# Designing a nanobody against a tail fiber assembly protein

The target is a tail fiber assembly protein from Enterobacterales, or possibly one domain of it. The binder is a 117-residue nanobody.

Target sequence: KPHFVATFRAKADSEISWRQDAVDAGIATDEETSTLTQWKKYRVLLMRVDTSTAPDIEWPTPPAAQAR

Starting nanobody: EVQLVESGGGLVQPGGSLRLSCAASGGTISDYILGWFRQAPGKEREFVAAILAPFGVAAYADSVKGRFTISADNSKNTAYLQMNSLKPEDTAVYYCAKIGARGPSDWGQGTLVTVSS

Here is the predicted structure of the unmutated complex.
């Protein structure tokens, strides 16, 4: 499992949590609400990366990557 | 589908710096998770850095943390990897890829970085 997914997921959770609290408390700014939506979008994308397969043990080799 | 083109590789002495670029077309970088990967001769491809472009939020492999910086310019639809304090073990072909449910994909052609005296 790639370490960056866990790092990004933790960051997204943190950024969502306090912004959701601000919305729930009725004190969110327009920026906080807009950013909340964007972080939720990214958290969904990260979830899809994290849950899509058993751990991928081989990363795809790009075409024509060798010096020649 | 997104097309990614890496550039900026070259030969540099230890302690030197290079900046790699990953220019995207056919898609908007803010819609993806973008990553830099590298493959040294005889080794498996390894993760270097990734970015959530709209937020500038980055993650790094331990081996490059503090020396490399990933960034993005959304207006140019381009991501960057600033590599400082380069070491011979950084020698590799560097690849940009989008990261999705099936792992990295839409790889660029790669750009060679050689760190040698």
């Amino acid at each position: 499992k790639p370490h960056f997914v866990a790092t990004f997921r933790a960051k997204a959770d943190s950024e969502i949590s306090w912004r959701q609290d601000a919305v729930d408390a009725g004190i969110a700014t327009d920026e906080e609400t807009s950013t909340l939506t964007q972080w939720k979008k990214y958290r969904v994308l990260l979830m899809r990366v994290d849950t899509s397969t058993a751990p991928d043990i081989e990363w795809p080799t790009p075409p024509a990557a060798q010096a020649r | 589908e997104v097309q990614l083109v890496e550039s900026g590789g070259g030969l540099v002495q230890p302690g030197g710096s290079l900046r790699l670029s990953c220019a995207a077309s056919g898609g908007t970088i803010s819609d993806y998770i973008l990553g830099w990967f590298r493959q040294a001769p005889g080794k498996e491809r390894e993760f270097v850095a990734a970015i959530l472009a709209p937020f500038g939020v980055a993650a790094y492999a331990d081996s490059v943390k503090g020396r490399f910086t990933i960034s993005a310019d959304n207006s140019k639809n381009t991501a960057y990897l600033q590599m400082n304090s380069l070491k011979p073990e950084d020698t590799a072909v560097y690849y940009c890829a989008k990261i999705g449910a099936r792992g990295p994909s839409d790889w660029g052609q790669g750009t060679l970085v050689t760190v040698s005296s």

The site includes helical target residues that are aromatic (Phe4, Phe8, Trp39, Tyr42), aliphatic (Leu45, Leu46) and polar (Thr35, Gln38, Arg48). The starting nanobody meets the target with all three binding loops, CDR1 to CDR3, and part of its framework. Numbering runs sequentially along each chain, with no antibody scheme.

Every structure and binding outcome here is computed, and none is measured. Each variant is built on and compared with the working design, the best so far, which is initially the starting nanobody.

## 1. F55L

Binder Phe55, in CDR2, rests against target Gln38, Trp39 and Tyr42. The F55L variant is predicted to bind less avidly than the working design. It has no reliable pose, so its contacts are unknown. Leucine is hydrophobic too, but probably cannot replace a flat ring among aromatic neighbors.

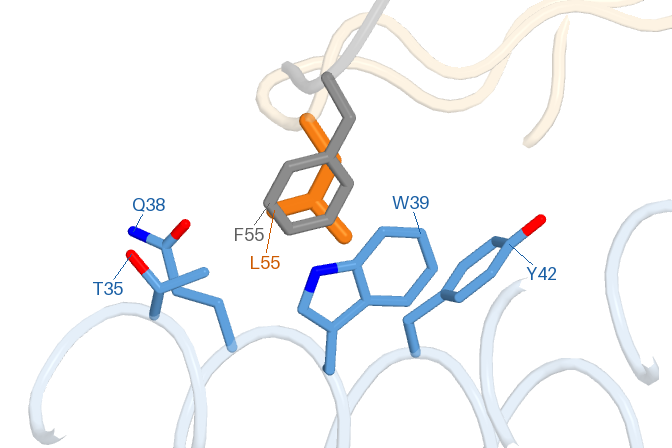
F55L, with the old side chain in gray, the new one in orange, and target Thr35, Gln38, Trp39 and Tyr42 in blue. Throughout, dashed lines are the polar contacts of just the one model drawn; the discussion ignores those that don't recur across predictions.

## 2. D31S/I51E

Asp31 in CDR1 forms a salt bridge with target Lys41, while Ile51 in CDR2 only grazes target Phe8. With D31S/I51E, the binder is predicted to rank below the working design. Its placement is uncertain. Losing the charge pair or putting a charge at a hydrophobic position could each be responsible.

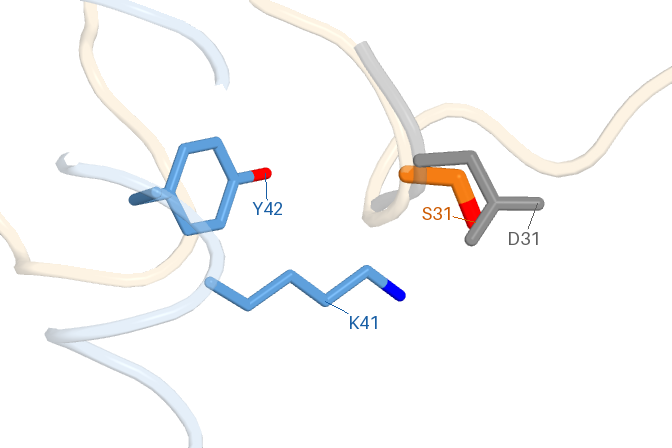
D31S beside target Lys41 and Tyr42.

## 3. F55Y/A59L

Binder Phe55 contacts target Gln38, Trp39 and Tyr42, and Ala59, also in CDR2, lies against target Phe4, Thr7 and Phe8. In the presence of F55Y/A59L, predicted binding is diminished. No dependable pose emerges. Both changes add bulk, and either might crowd the interface.

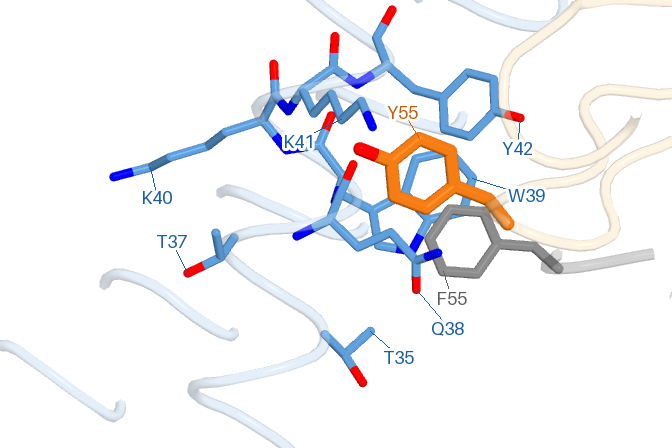
F55Y with nearby target residues, including Gln38, Trp39, Lys41 and Tyr42.

## 4. F55Y

On its own, F55Y adds just a hydroxyl to the binder ring facing target Gln38, Trp39 and Tyr42. This variant is expected to bind less avidly than the working design. It cannot be placed with confidence. Tyrosine is therefore unfavorable even without A59L, perhaps because its hydroxyl lacks room or a hydrogen-bond partner.

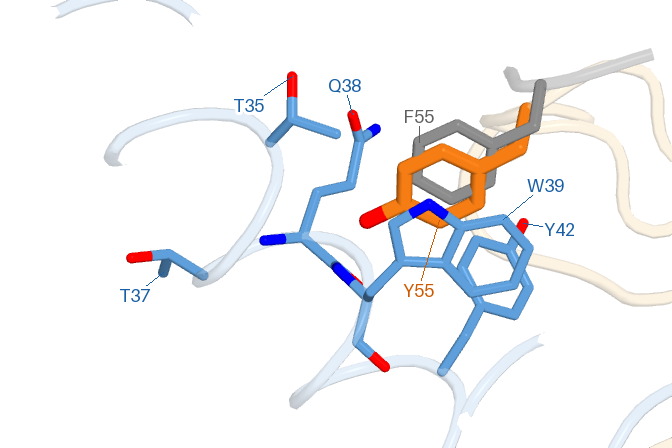
F55Y among target Thr35, Thr37, Gln38, Trp39 and Tyr42.

## 5. Y32E/I99L

Tyr32 in CDR1 makes a backbone hydrogen bond to target Tyr42, and Ile99 in CDR3 sits against target Phe4 and Val49. With Y32E/I99L, the binder ranks below the working design in predicted binding. The pose is unresolved. Glutamate may unsettle CDR1, or leucine's different branching may fit the hydrophobic surface less well.

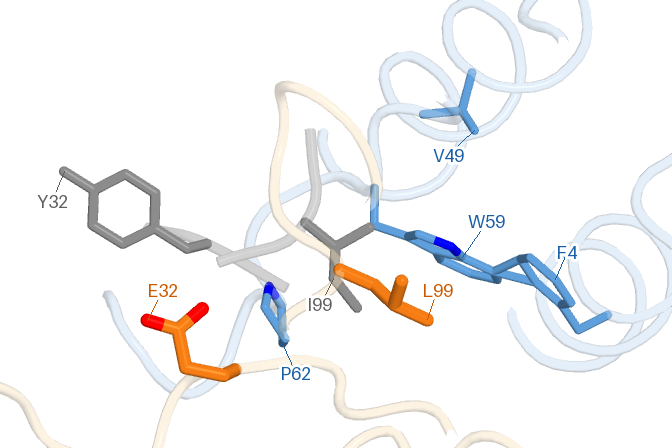
Y32E/I99L with target Phe4, Val49, Trp59 and Pro62.

## 6. A53V

Ala53 in CDR2 makes only glancing contact with target Tyr42. In the presence of A53V, predicted binding is enhanced, and this variant becomes the working design.

Val53 has no steady target contact. The backbone of binder Asp31 now bonds to target Tyr42 in place of those of binder Ser30 and Tyr32, and the salt bridge to target Lys41 disappears. These contacts do not clearly explain the gain, though a branched side chain might steady CDR2.

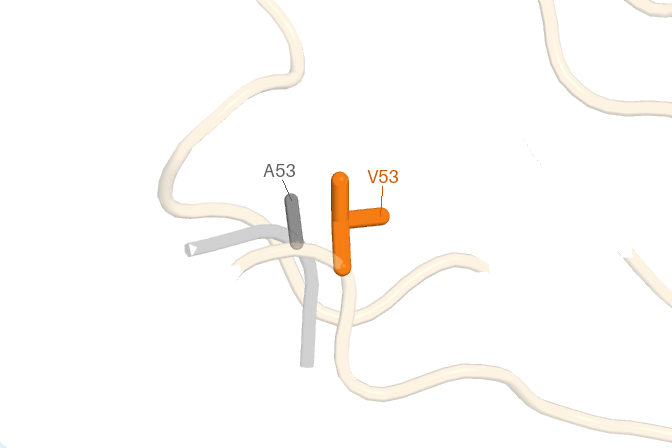
A53V, with no target residue near enough to be drawn.

## 7. L52A/F55K

In CDR2, Leu52 nestles against target Phe8, Trp39 and Tyr42, and Phe55 against target Gln38, Trp39 and Tyr42. The L52A/F55K variant is predicted to bind far less avidly than the working design. It yields no trustworthy pose. Shortening one side chain and charging the other probably strips hydrophobic cover from the aromatic patch.

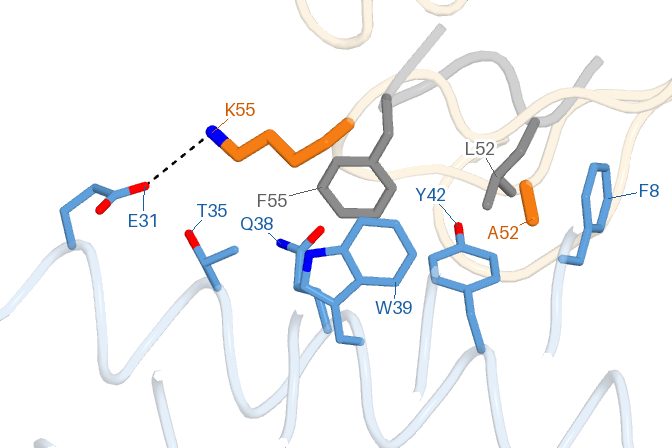
L52A/F55K with target residues including Phe8, Gln38, Trp39 and Tyr42.

## 8. F55R

F55R puts a long, positive side chain where the binder's ring meets target Gln38, Trp39 and Tyr42. With this change, the binder is predicted to rank far below the working design. No pose is reliable. Arginine can stack on aromatic rings, but here that seemingly fails to repay the cost of partly burying a charge.

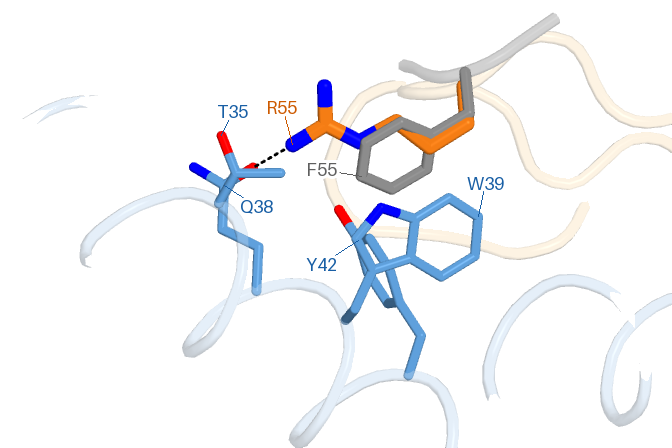
F55R beside target Thr35, Gln38, Trp39 and Tyr42.

## 9. R102V/P104D

In CDR3, Arg102 brushes target Ser52 and Pro104 leans on target Trp59. In the presence of R102V/P104D, computed binding is diminished. The new contacts cannot be assigned. Aspartate is plausibly a poorer partner for tryptophan than proline's ring, although the loss of arginine may also matter.

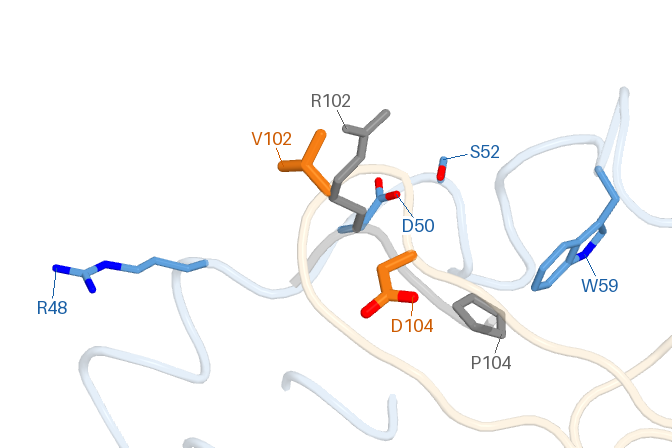
R102V/P104D with target Arg48, Asp50, Ser52 and Trp59.

## 10. F55Y

F55Y now appears alongside binder Val53, with Phe55 still facing target Gln38, Trp39 and Tyr42 beforehand. The variant is expected to bind far less avidly than the working design. Its pose is again uncertain, which suggests that the hydroxyl suits this position poorly in either background.

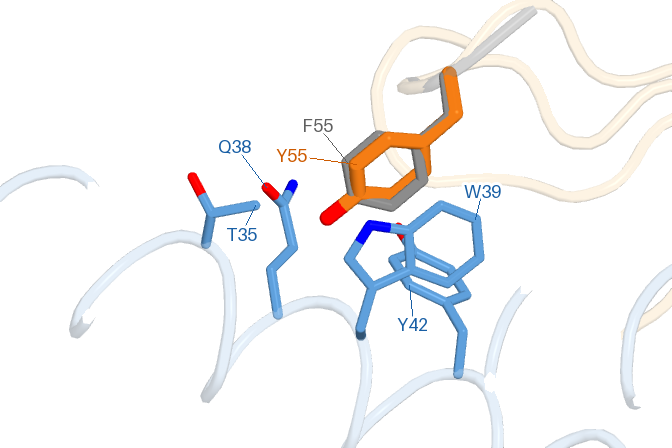
F55Y next to target Thr35, Gln38, Trp39 and Tyr42.

## 11. F55L/G100V

Binder Phe55 lies against target Gln38, Trp39 and Tyr42, while Gly100 in CDR3 skims target Leu45 and Val49. With F55L/G100V, the binder is predicted to rank far below the working design. There is no dependable pose. F55L is already unfavorable alone, and valine may add strain in CDR3, but the different backgrounds prevent a clean comparison.

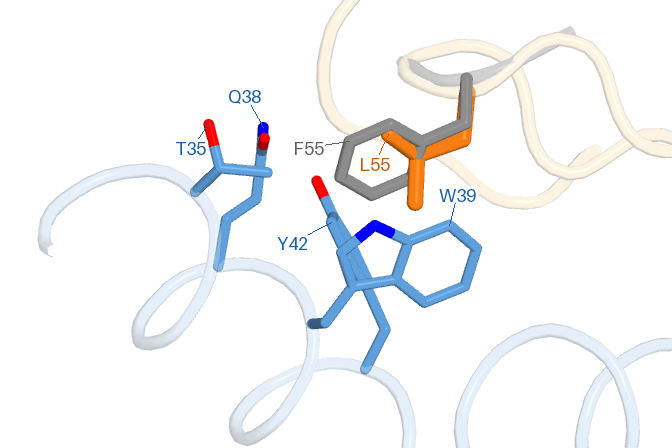
F55L with target Thr35, Gln38, Trp39 and Tyr42.

## 12. V57L/S105G

Val57 in CDR2 contacts target Phe8, Lys11 and Trp39, whereas Ser105 in CDR3 has no persistent target partner. In the presence of V57L/S105G, modelled binding is diminished. Leu57 keeps target Phe8 and Lys11 but loses Trp39, and binder Gly105 remains unengaged. The lost packing or a more flexible CDR3 could account for the decline.

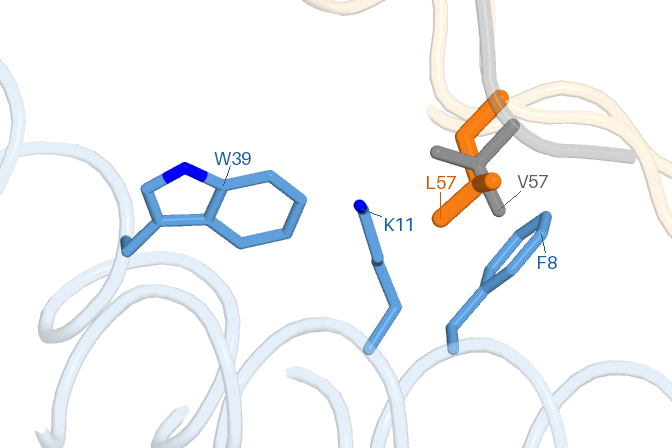
V57L beside target Phe8, Lys11 and Trp39.

## 13. I99Y/G103S

In the working design's CDR3, Ile99 touches target Phe4, and Gly103 makes no stable contact. The I99Y/G103S variant is predicted to bind less avidly than the working design.

The pose shifts, with Tyr99 meeting target Val49 and Trp59 instead and binder Ser103 finding no steady partner. Binder Pro104 loses target Trp59, and binder Trp107 loses target Pro62. The larger ring may gain its contacts by displacing others.

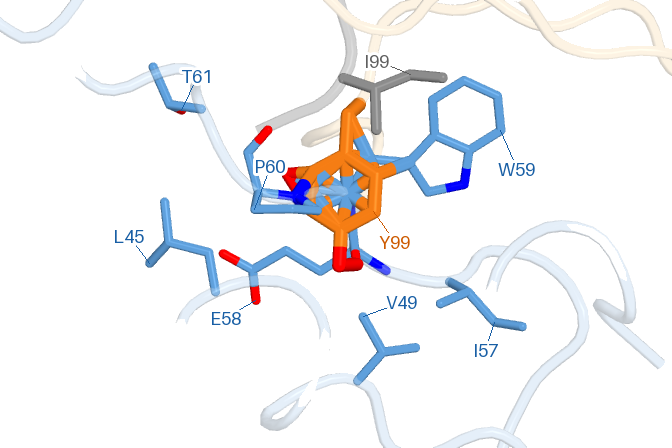
I99Y with target residues including Leu45, Val49 and Trp59.

## 14. V57I/I99F

Binder Val57 sits against target Phe8, Lys11 and Trp39, and binder Ile99 against target Phe4. With V57I/I99F, the binder ranks far below the working design in predicted binding. It cannot be placed reliably. Both replacements are hydrophobic but larger, so crowding at either position is plausible.

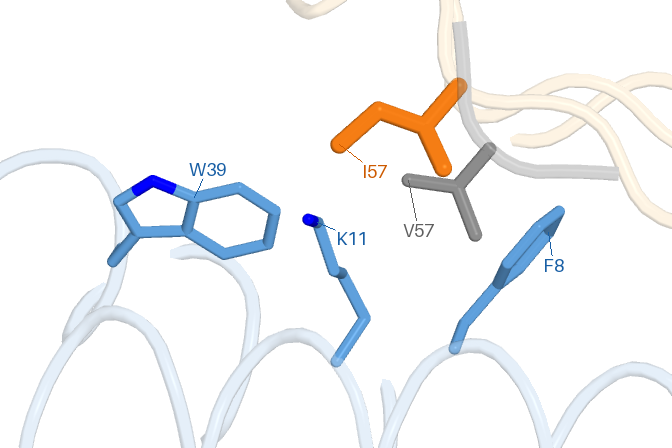
V57I near target Phe8, Lys11 and Trp39.

## 15. P54F/G103R

Pro54 in CDR2 rests on target Tyr42, while Gly103 in CDR3 has no lasting contact. In the presence of P54F/G103R, predicted binding is enhanced, and both changes join A53V in the working design.

Phe54 packs against target Gln38 and Tyr42 and makes a backbone hydrogen bond to the latter. Binder Arg103 has no steady partner. In CDR1, Ser30 and Tyr32 take back the bonds to target Tyr42 from Asp31, and Ile33 gains target Leu46. Binder Val57 and Ala59 lose target Lys11 and Thr7, respectively. Fuller enclosure of target Tyr42 is a plausible reason for the gain, though neither change is tested alone.

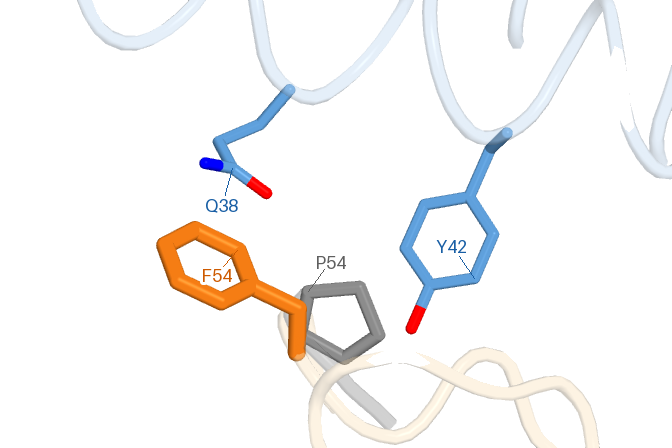
P54F beside target Gln38 and Tyr42.

## 16. I33V/A50V

Ile33 in CDR1 contacts target Tyr42, Leu45 and Leu46, and Ala50 in CDR2 lies against target Phe4 and Phe8. The I33V/A50V variant is expected to bind far less avidly than the working design. No convincing pose results. The first change may leave a gap, while the second may push against the target's rings.

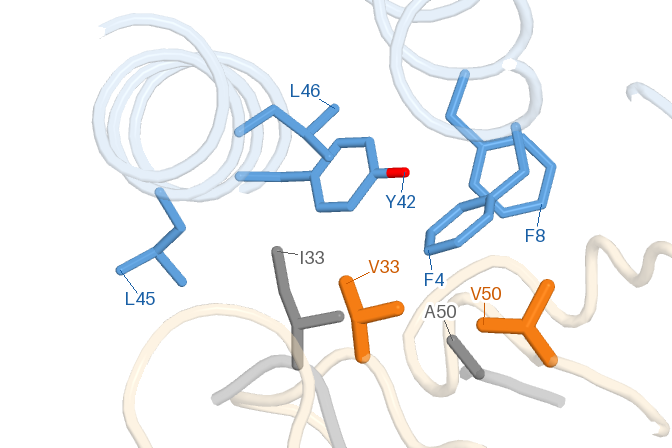
I33V/A50V with target Phe4, Phe8, Tyr42, Leu45 and Leu46.

## 17. A101P/R103N

Neither Ala101 nor Arg103, both in CDR3, holds a steady target contact in the working design. With A101P/R103N, the binder is predicted to rank above the working design, and both changes are kept.

Pro101 just reaches target Arg48, binder Asn103 has no stable partner, and binder Ile33 gains target Phe8. These small differences explain little. Proline may stiffen the loop, or removing a positive charge may help near target Arg48.

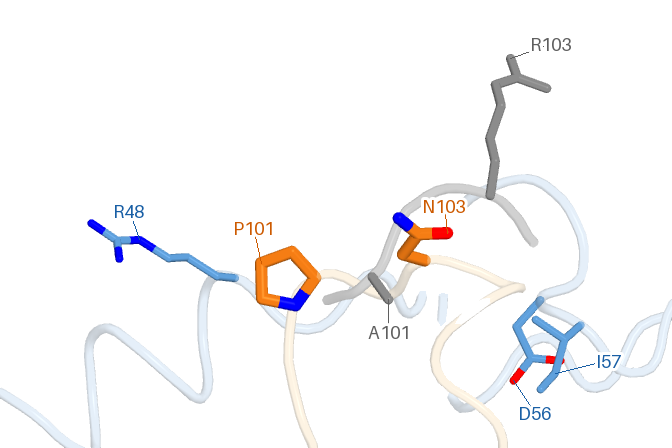
A101P/R103N with target Arg48, Asp56 and Ile57.

## 18. L52I/F54A

Binder Leu52 contacts target Phe8, Trp39 and Tyr42. Binder Phe54 lies against target Gln38 and Tyr42, with a backbone hydrogen bond to the latter. In the presence of L52I/F54A, predicted binding is greatly diminished.

Ile52 keeps the same partners, but Ala54 scarcely reaches target Tyr42. The pose shifts, binder Ser30 and Tyr32 lose their bonds to that tyrosine, and binder Ile33 loses target Leu46. The missing ring may loosen this whole arrangement, although altered branching at position 52 could contribute.

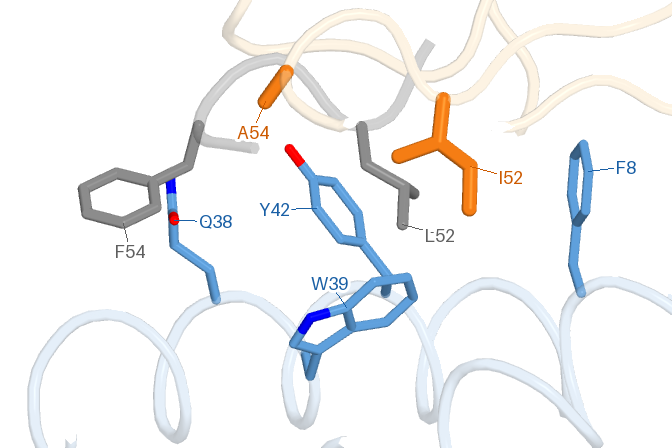
L52I/F54A with target Phe8, Gln38, Trp39 and Tyr42.

## The final design and what the target wants

The best design is variant 17, which carries A53V/P54F/A101P/G103N relative to the start. It is predicted to bind far better than the starting nanobody, with moderate confidence in the modelled interface.

Final nanobody: EVQLVESGGGLVQPGGSLRLSCAASGGTISDYILGWFRQAPGKEREFVAAILVFFGVAAYADSVKGRFTISADNSKNTAYLQMNSLKPEDTAVYYCAKIGPRNPSDWGQGTLVTVSS

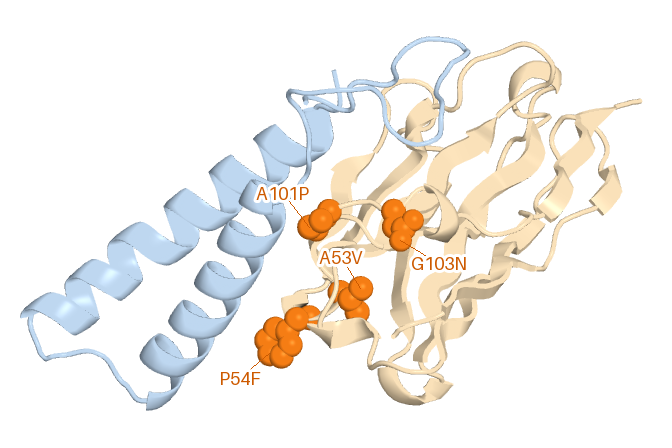
The whole final complex, with the target in pale blue, the binder in pale orange, and side chains that differ from the start as orange spheres.

The predictions favor a closely fitted hydrophobic CDR2 over target Phe8, Trp39 and Tyr42. The clearest preference is for phenylalanine at binder position 55, where leucine, tyrosine and arginine each lower predicted binding on their own. Leu52, Val53 and Phe54 complete the favored loop, while the backbones of binder residues 30, 32, 53 and 54 hydrogen-bond to target Tyr42.

Around this core, the predictions favor keeping the binder's small Ala50 and Ala59 against target Phe4 and Phe8, along with its branched Ile33, Val57 and Ile99. In CDR3, they favor Pro101 with Asn103, despite little direct contact, and the retention of Arg102 and Pro104. These preferences come from paired changes and are less certain individually. The changes to avoid, as far as the predictions go, are adding charge or polarity at position 55, trimming the side chains around target Tyr42, and adding bulk against target Phe4 and Phe8.